# Mutational analysis of a nanobody interface with a phage protein

The nanobody covers a surface of its target, a phage protein, that runs along a helix and continues onto the following strand and loop. The helix offers a mixture of small, hydrophobic, polar and acidic side chains, while the strand exposes its backbone and leads to a cluster of charged residues.

Target sequence: MTHEAILNQLGYTPNEALSLQLARIEDNTQGYEKIIKHILDLHEALKTDESYVAMSNSNDYFKIKIDATGEISASDAMEKINHFADKYKVNLQKVEGKPTYYILGFAA

Starting nanobody sequence: QLQLVESGGGLVQAGGSLRLSCTASGSIYGGGWFRQGPGKEREFVAYIDLDDGSTYYADSVKGRFTISRDNAKNTLYLQMNSLKSEDTAVYYCAASPGAILFPLVWGKGTRVTVSS

This is the structural model for those sequences.
Amino acid sequence: MTHEAILNQLGYTPNEALSLQLARIEDNTQGYEKIIKHILDLHEALKTDESYVAMSNSNDYFKIKIDATGEISASDAMEKINHFADKYKVNLQKVEGKPTYYILGFAA
Amino acid sequence: QLQLVESGGGLVQAGGSLRLSCTASGSIYGGGWFRQGPGKEREFVAYIDLDDGSTYYADSVKGRFTISRDNAKNTLYLQMNSLKSEDTAVYYCAASPGAILFPLVWGKGTRVTVSS
Repeated sequence: MTHEAILNQLGYTPNEALSLQLARIEDNTQGYEKIIKHILDLHEALKTDESYVAMSNSNDYFKIKIDATGEISASDAMEKINHFADKYKVNLQKVEGKPTYYILGFAA
Repeated sequence: QLQLVESGGGLVQAGGSLRLSCTASGSIYGGGWFRQGPGKEREFVAYIDLDDGSTYYADSVKGRFTISRDNAKNTLYLQMNSLKSEDTAVYYCAASPGAILFPLVWGKGTRVTVSS
């Protein structure tokens, strides 16, 4: 997939700066090519839970953010995140004190 | 390596209660319970994030099951009330030993059978 296609699917308007940011995430994410499609599928699945995947502004990772306001929606998002990480062997790191997880990459 | 030991499973009549325990051999940073019923895929039941204390439940158990913790004992609990035949399953504890929370380390499971 092109950088523009990925950025559009994640809800960005593509530009050079965002493409460079995506390139850094690609370089920093273990096994990116194996998991990028699954990351985008997770993003689409999370939309029904008011949750999403985004590029982090604090480091060179994607992040998963649970932004749901209700207990049911937050629980549904967590279930999808757990299923994603378990099925595709992806390491996630919790952001301290926030309902946010960095996608570190494929776990060998 | 983190080891998880489940206990508390057994046979119980519908409407009854059981409490499952999961004791970890070391510190955990998040964990939960999953179950696999006859002929079904393993499904999420409950999760607790030990960083912020948030709890999460599958819709099918919400209001009936409660996940809790005793950090001093490195133990997670699942209190199961108002049990139904549909709750019959092998219940698995799963937990994270460190700052990388997923994938989880899994226990061997404990069987819960709910009779009518």

Residues are numbered sequentially along each chain, not by an antibody convention. In the starting complex, binder Phe34, Phe44, Tyr47 and Tyr56 lie against the target helix. Binder residues 100 to 103 follow the strand, with Leu101 and Phe102 forming backbone hydrogen bonds to target Leu92. Further along, binder Asp49, Asp51 and Asp52 form salt bridges with target Lys94.

All structures and outcomes here are computed predictions, and none has been checked by experiment. Each mutant is made from, and compared with, the best design up to that point, called the parent sequence.

(1) Carrying Leu101→Tyr, the binder is predicted to bind far worse than the parent sequence. The leucine rests against target Lys94 while its backbone pairs with target Leu92. The mutant has no reliably modelled binding mode, so any cause is inferred: a large aromatic ring may not fit where the two backbones approach each other.

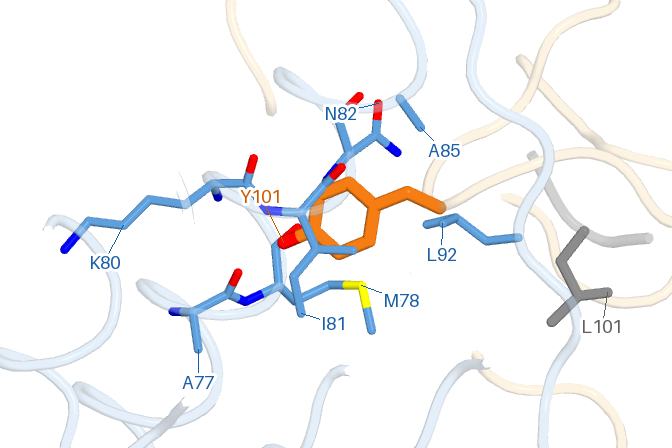
Binder Leu101→Tyr is overlaid on the parent pose, with the old side chain gray, the new one orange, and target residues including Met78, Ile81, Asn82 and Leu92 blue. In every panel, a dashed line is a polar contact in that particular model; the text follows the consensus of the predictions, so the two can differ.

(2) The binder with Tyr56→Leu is expected to underperform the parent sequence by a wide margin. The tyrosine lies across Ala74, Ser75 and Met78 of the target helix, and with leucine the nanobody cannot be placed with confidence. Leucine is hydrophobic, but its branched shape probably cannot reproduce the broad, flat contact of a ring.

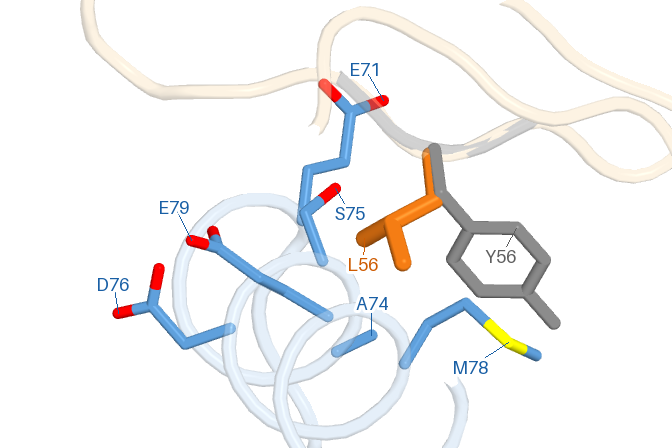
Binder Tyr56→Leu is overlaid on the parent pose beside target Ala74, Ser75 and Met78.

(3) As far as predicted binding goes, Tyr56→Met is highly detrimental. Methionine is flexible and might adapt to the patch around target Met78, yet no dependable arrangement of the complex emerges. This suggests that hydrophobicity alone does not replace the tyrosine.

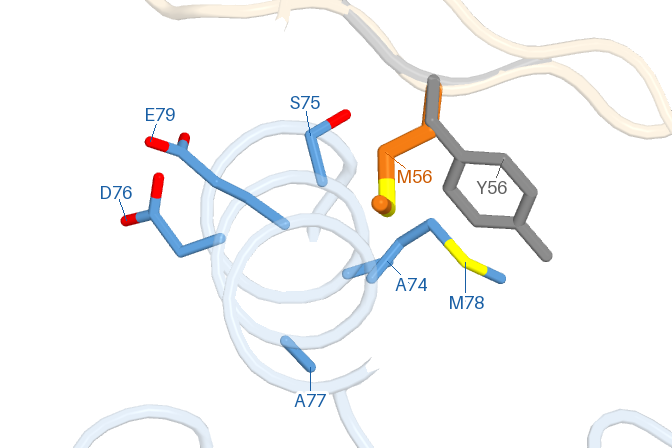
Binder Tyr56→Met is superimposed on the parent pose near target Ala74, Ser75, Met78 and Glu79.

(4) Adding Asp52→Trp to the binder is expected to make binding weaker. The aspartate's salt bridge with target Lys94 gives way to packing of the indole against target Lys98 and Pro99. The new contact apparently does not repay the loss of the charge pair.

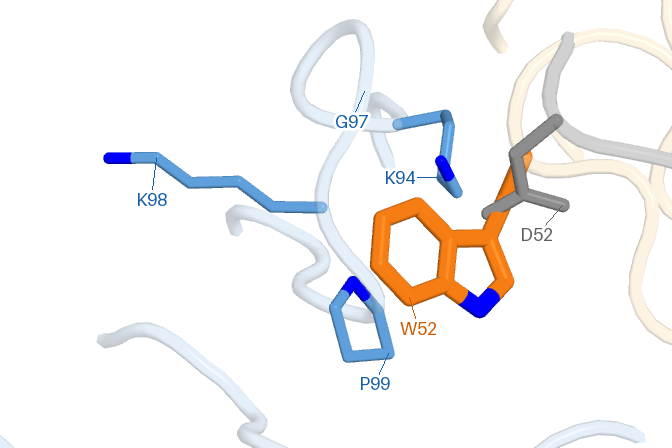
Binder Asp52→Trp is shown with target Lys94, Gly97, Lys98 and Pro99.

(5) Carrying Tyr56→Ser, the binder is computed to bind much worse than the parent sequence. Serine retains a hydroxyl but is probably too short to cover target Ala74, Ser75 and Met78 as the ring does. The mutant's position on the target is too uncertain for new contacts to be assigned.

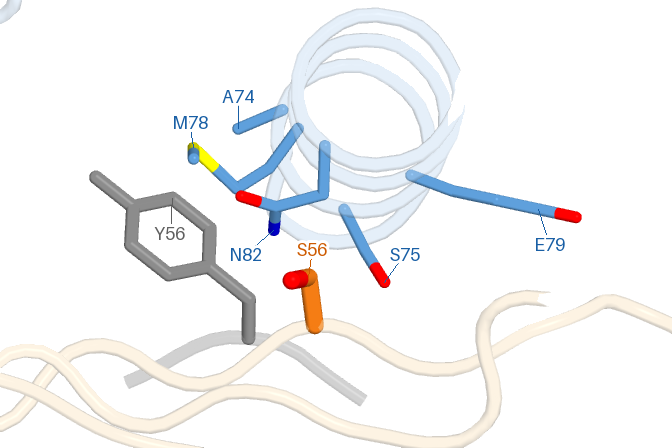
Binder Tyr56→Ser is shown with target Ala74, Ser75, Met78, Glu79 and Asn82.

(6) The binder with Ala99→Ser falls far short of the parent sequence in predicted binding. The alanine only grazes target Leu92, Gln93 and Lys94, and the serine mutant yields no trustworthy complex. Such light contacts do not explain so large an effect.

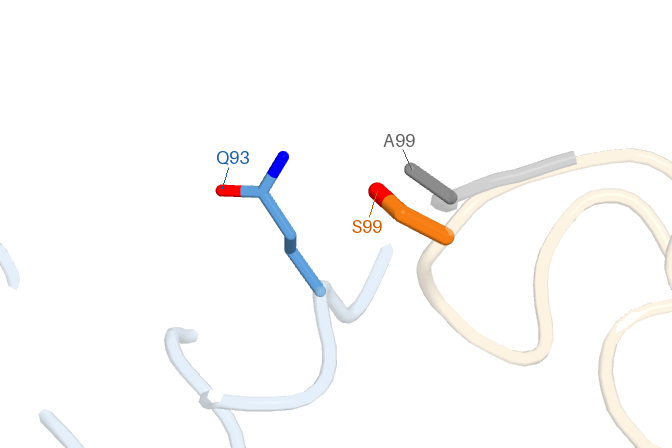
Binder Ala99→Ser is overlaid on the parent pose next to target Gln93.

(7) For modelled binding to the target, Pro103→Ile is strongly detrimental. The proline sits against target Lys89 and Asn91, whereas the isoleucine mutant has no well-defined placement. Because proline restricts backbone rotation, it may help hold the binder loop in a shape that suits the strand.

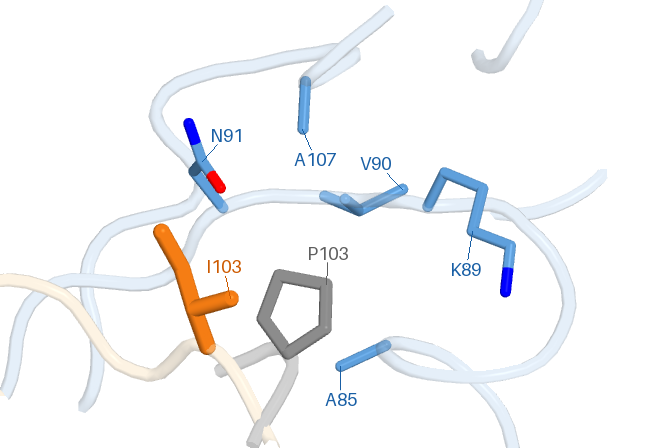
Binder Pro103→Ile is shown with target Ala85, Lys89, Val90 and Asn91.

(8) Introducing Leu101→Arg is predicted to make binding far weaker. The mutation puts a positive charge where leucine touches target Lys94, itself positive. Repulsion or excess length could be responsible, although the modelled complex is too uncertain to show either.

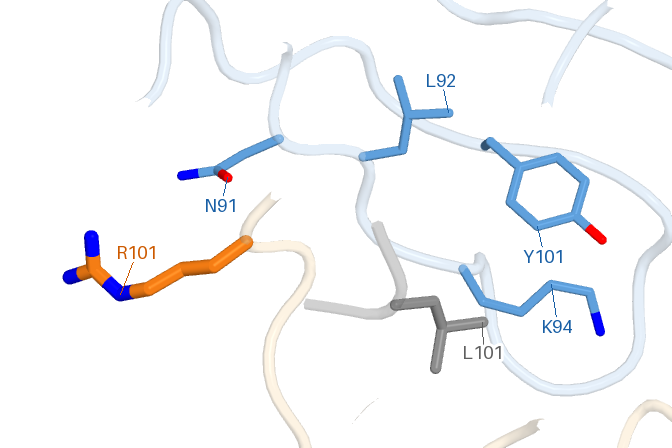
Binder Leu101→Arg is superimposed on the parent pose among target Asn91, Leu92, Lys94 and Tyr101.

(9) Carrying Leu101→Ile, the binder is predicted to bind better than the parent sequence. Isoleucine keeps the backbone hydrogen bond to target Leu92 and the packing against target Lys94, while binder Pro103 loses its contacts with target Lys89 and Asn91. These changes do not account for the gain, but β-branched residues favor extended backbones, so isoleucine may steady the strand pairing without the bulk of tyrosine or the charge of arginine. This mutant becomes the parent sequence.

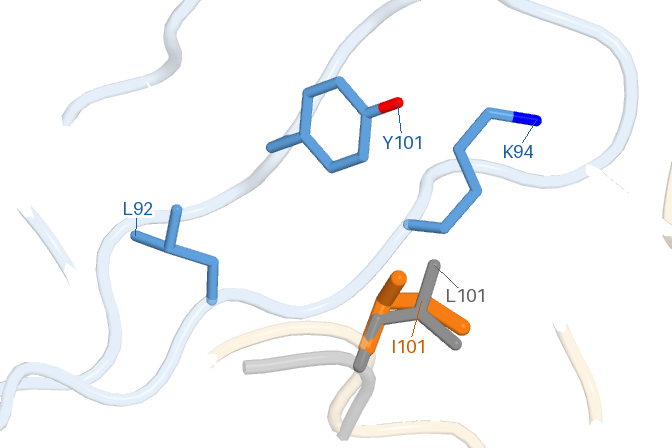
Binder Leu101→Ile is shown with target Leu92, Lys94 and Tyr101.

(10) The binder with Tyr56→His and Pro103→Val is expected to underperform the parent sequence severely. In the parent, the tyrosine covers its usual helical patch and the proline now touches target Ala85 and Val90. The double mutant cannot be positioned reliably. Both sites have been sensitive to single mutations, so the loss cannot be assigned to either.

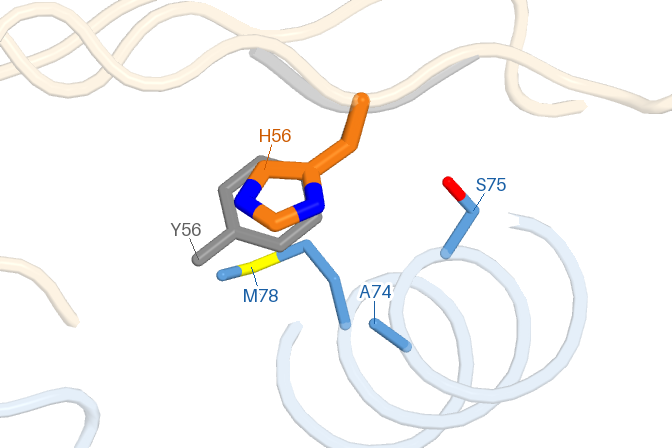
Binder Tyr56→His is overlaid on the parent pose beside target Ala74, Ser75 and Met78.

(11) As far as computed binding goes, Asp51→Glu together with Pro103→Tyr is very detrimental. The aspartate pairs with target Lys94 and hydrogen-bonds to the backbone of target Gly97, close to the like charge of target Glu96. A longer acid might upset this geometry, or tyrosine might disturb the loop where proline meets target Ala85 and Val90. No credible binding mode is obtained, and the two effects cannot be separated.

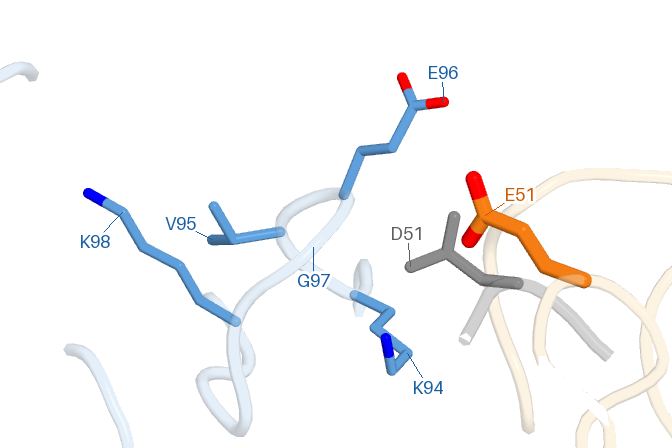
Binder Asp51→Glu is shown with target Lys94, Glu96 and Gly97.

(12) Adding Leu104→Arg to the binder is expected to make binding tighter. Leucine only brushes target Asn82, whereas arginine hydrogen-bonds to it and forms a salt bridge with target Asp86. A long, positive side chain seems well matched to this polar, acidic part of the helix. Elsewhere, binder Tyr29 and Phe44 gain packing against target Lys94 and Met78 respectively, as binder Ile101 and Phe102 lose it. Binder Phe102 also gives up its backbone hydrogen bond to target Leu92, and binder Asp59 approaches the similarly charged target Asp76. The mutant is carried forward as the parent sequence.

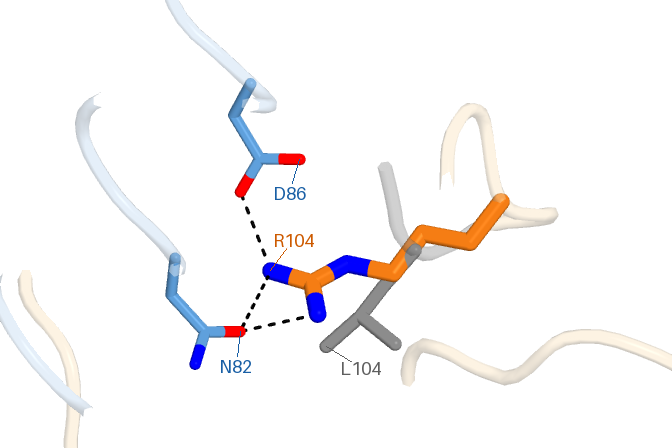
Binder Leu104→Arg is shown with target Asn82 and Asp86.

(13) Carrying Arg104→Asp, the binder is predicted to bind far worse than the parent sequence. The side chain that reaches target Asn82 and Asp86 is replaced by a short acid, and the placement of the nanobody becomes doubtful. Repulsion from target Asp86 is a plausible cause.

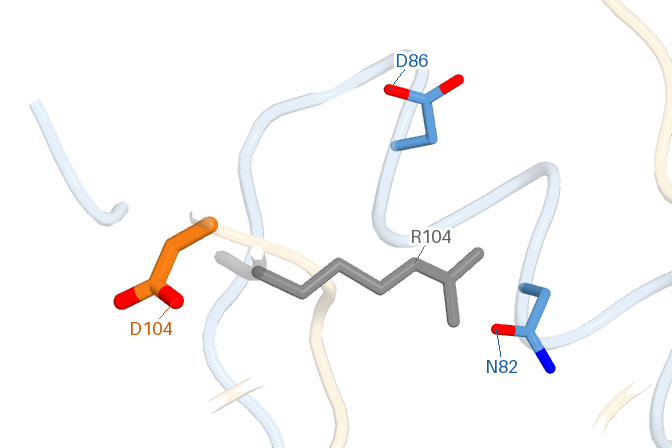
Binder Arg104→Asp is shown with target Asn82 and Asp86.

(14) The binder with Tyr56→Arg and Phe102→Asn trails far behind the parent sequence in modelled binding. The parent's phenylalanine spans helix and strand, touching target Asn82, Ala85, Asp86 and Leu92, while its tyrosine covers the other end of the helix. With both rings replaced by polar groups, no convincing complex is found. Lost aromatic packing is a likely reason, but the share due to position 102 is unknown.

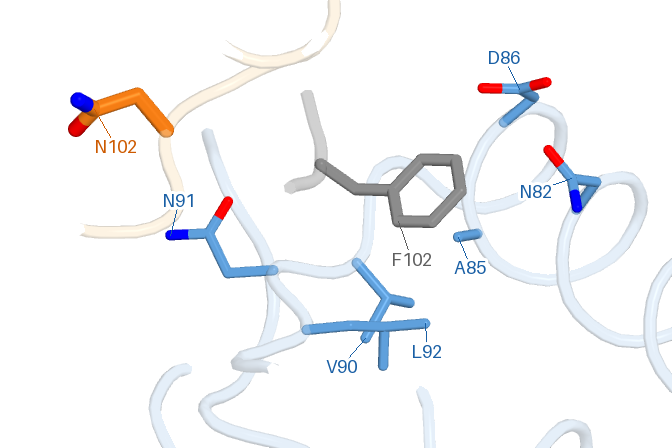
Binder Phe102→Asn is overlaid on the parent pose among target Asn82, Ala85, Asp86 and Leu92.

(15) For predicted binding to the target, Arg104→Tyr is detrimental. Tyrosine preserves the hydrogen bond to target Asn82 but cannot form the salt bridge with target Asp86, which pairs with binder Arg42 instead. Binder Phe44 loses contact with target Met78, and binder Ile101 exchanges target Leu92 and Tyr101 for target Lys94. Taken with the leucine and aspartate results, this suggests that positive charge at position 104 adds something a hydrogen bond alone does not.

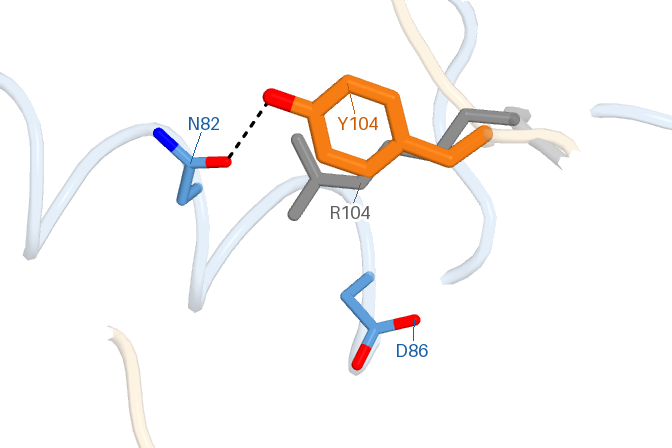
Binder Arg104→Tyr is shown with target Asn82 and Asp86.

(16) Introducing Ala99→Ser into the current parent sequence is expected to make binding much weaker. In this background, the alanine forms a backbone hydrogen bond with target Lys94. Serine loses that bond and merely skims target Leu92, Gln93 and Lys94, while the nanobody shifts and binder Phe44 leaves target Met78. Since serine is unfavorable in both backgrounds, its hydroxyl may crowd the strand or alter the loop's conformation.

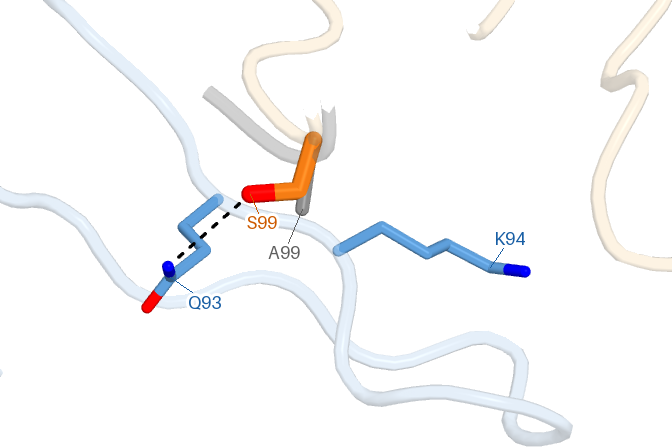
Binder Ala99→Ser is shown with target Gln93 and Lys94.

(17) Carrying Gly30→Ala and Gly98→Ser, the binder is predicted to bind better than the parent sequence. Neither position makes a persistent target contact before or after mutation. Binder Phe102, however, regains its backbone hydrogen bond to target Leu92, while binder Ile100 loses its packing against target Asn91 and Leu104. Replacing flexible glycines may stabilize the binding loops, although neither mutation can be credited alone. Both are retained.

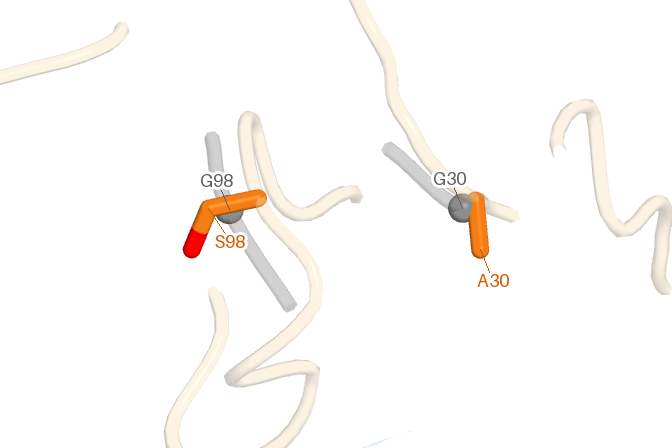
Binder Gly30→Ala and Gly98→Ser are shown, with no target residue near enough to be drawn.

The best design overall combines Gly30→Ala, Gly98→Ser, Leu101→Ile and Leu104→Arg. It is predicted to bind far better than the starting nanobody, and its interface is modelled with confidence.

Final nanobody sequence: QLQLVESGGGLVQAGGSLRLSCTASGSIYAGGWFRQGPGKEREFVAYIDLDDGSTYYADSVKGRFTISRDNAKNTLYLQMNSLKSEDTAVYYCAASPSAIIFPRVWGKGTRVTVSS

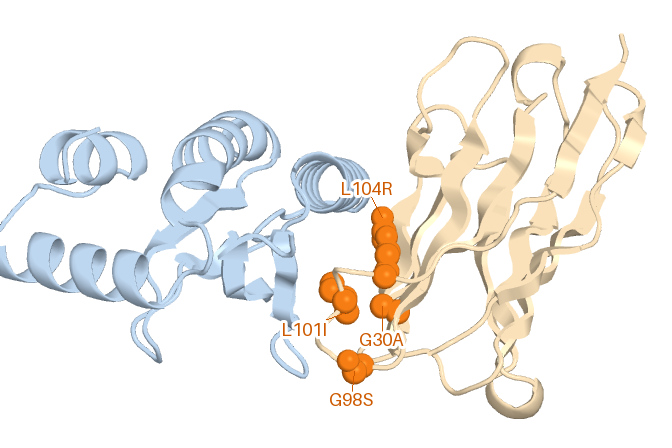
The whole final complex is shown with the target pale blue, the binder pale orange, and the side chains that differ from the start as orange spheres.

Along the target helix, the predictions favor aromatic packing joined to a well-placed positive charge. Binder Tyr56 covers target Ala74, Ser75 and Met78, and leucine, methionine and serine all substitute poorly for it. Binder Phe34, Phe44, Tyr47 and Phe102 extend this packing, though none is tested alone. At binder position 104, arginine reaches target Asn82 and Asp86 and is preferred to leucine, tyrosine and aspartate.

Along the strand, they favor backbone pairing with target Leu92 and Lys94, supported by compact binder residues: alanine at 99, isoleucine at 101 and proline at 103. Binder Asp49, Asp51 and Asp52 complement the charge of target Lys94, and Ala30 with Ser98 appears to help indirectly. The changes to avoid on this side of the binder, according to the predictions, are serine at 99, a bulky or positive residue at 101, isoleucine in place of the proline at 103, and trading the acid at 52 for tryptophan.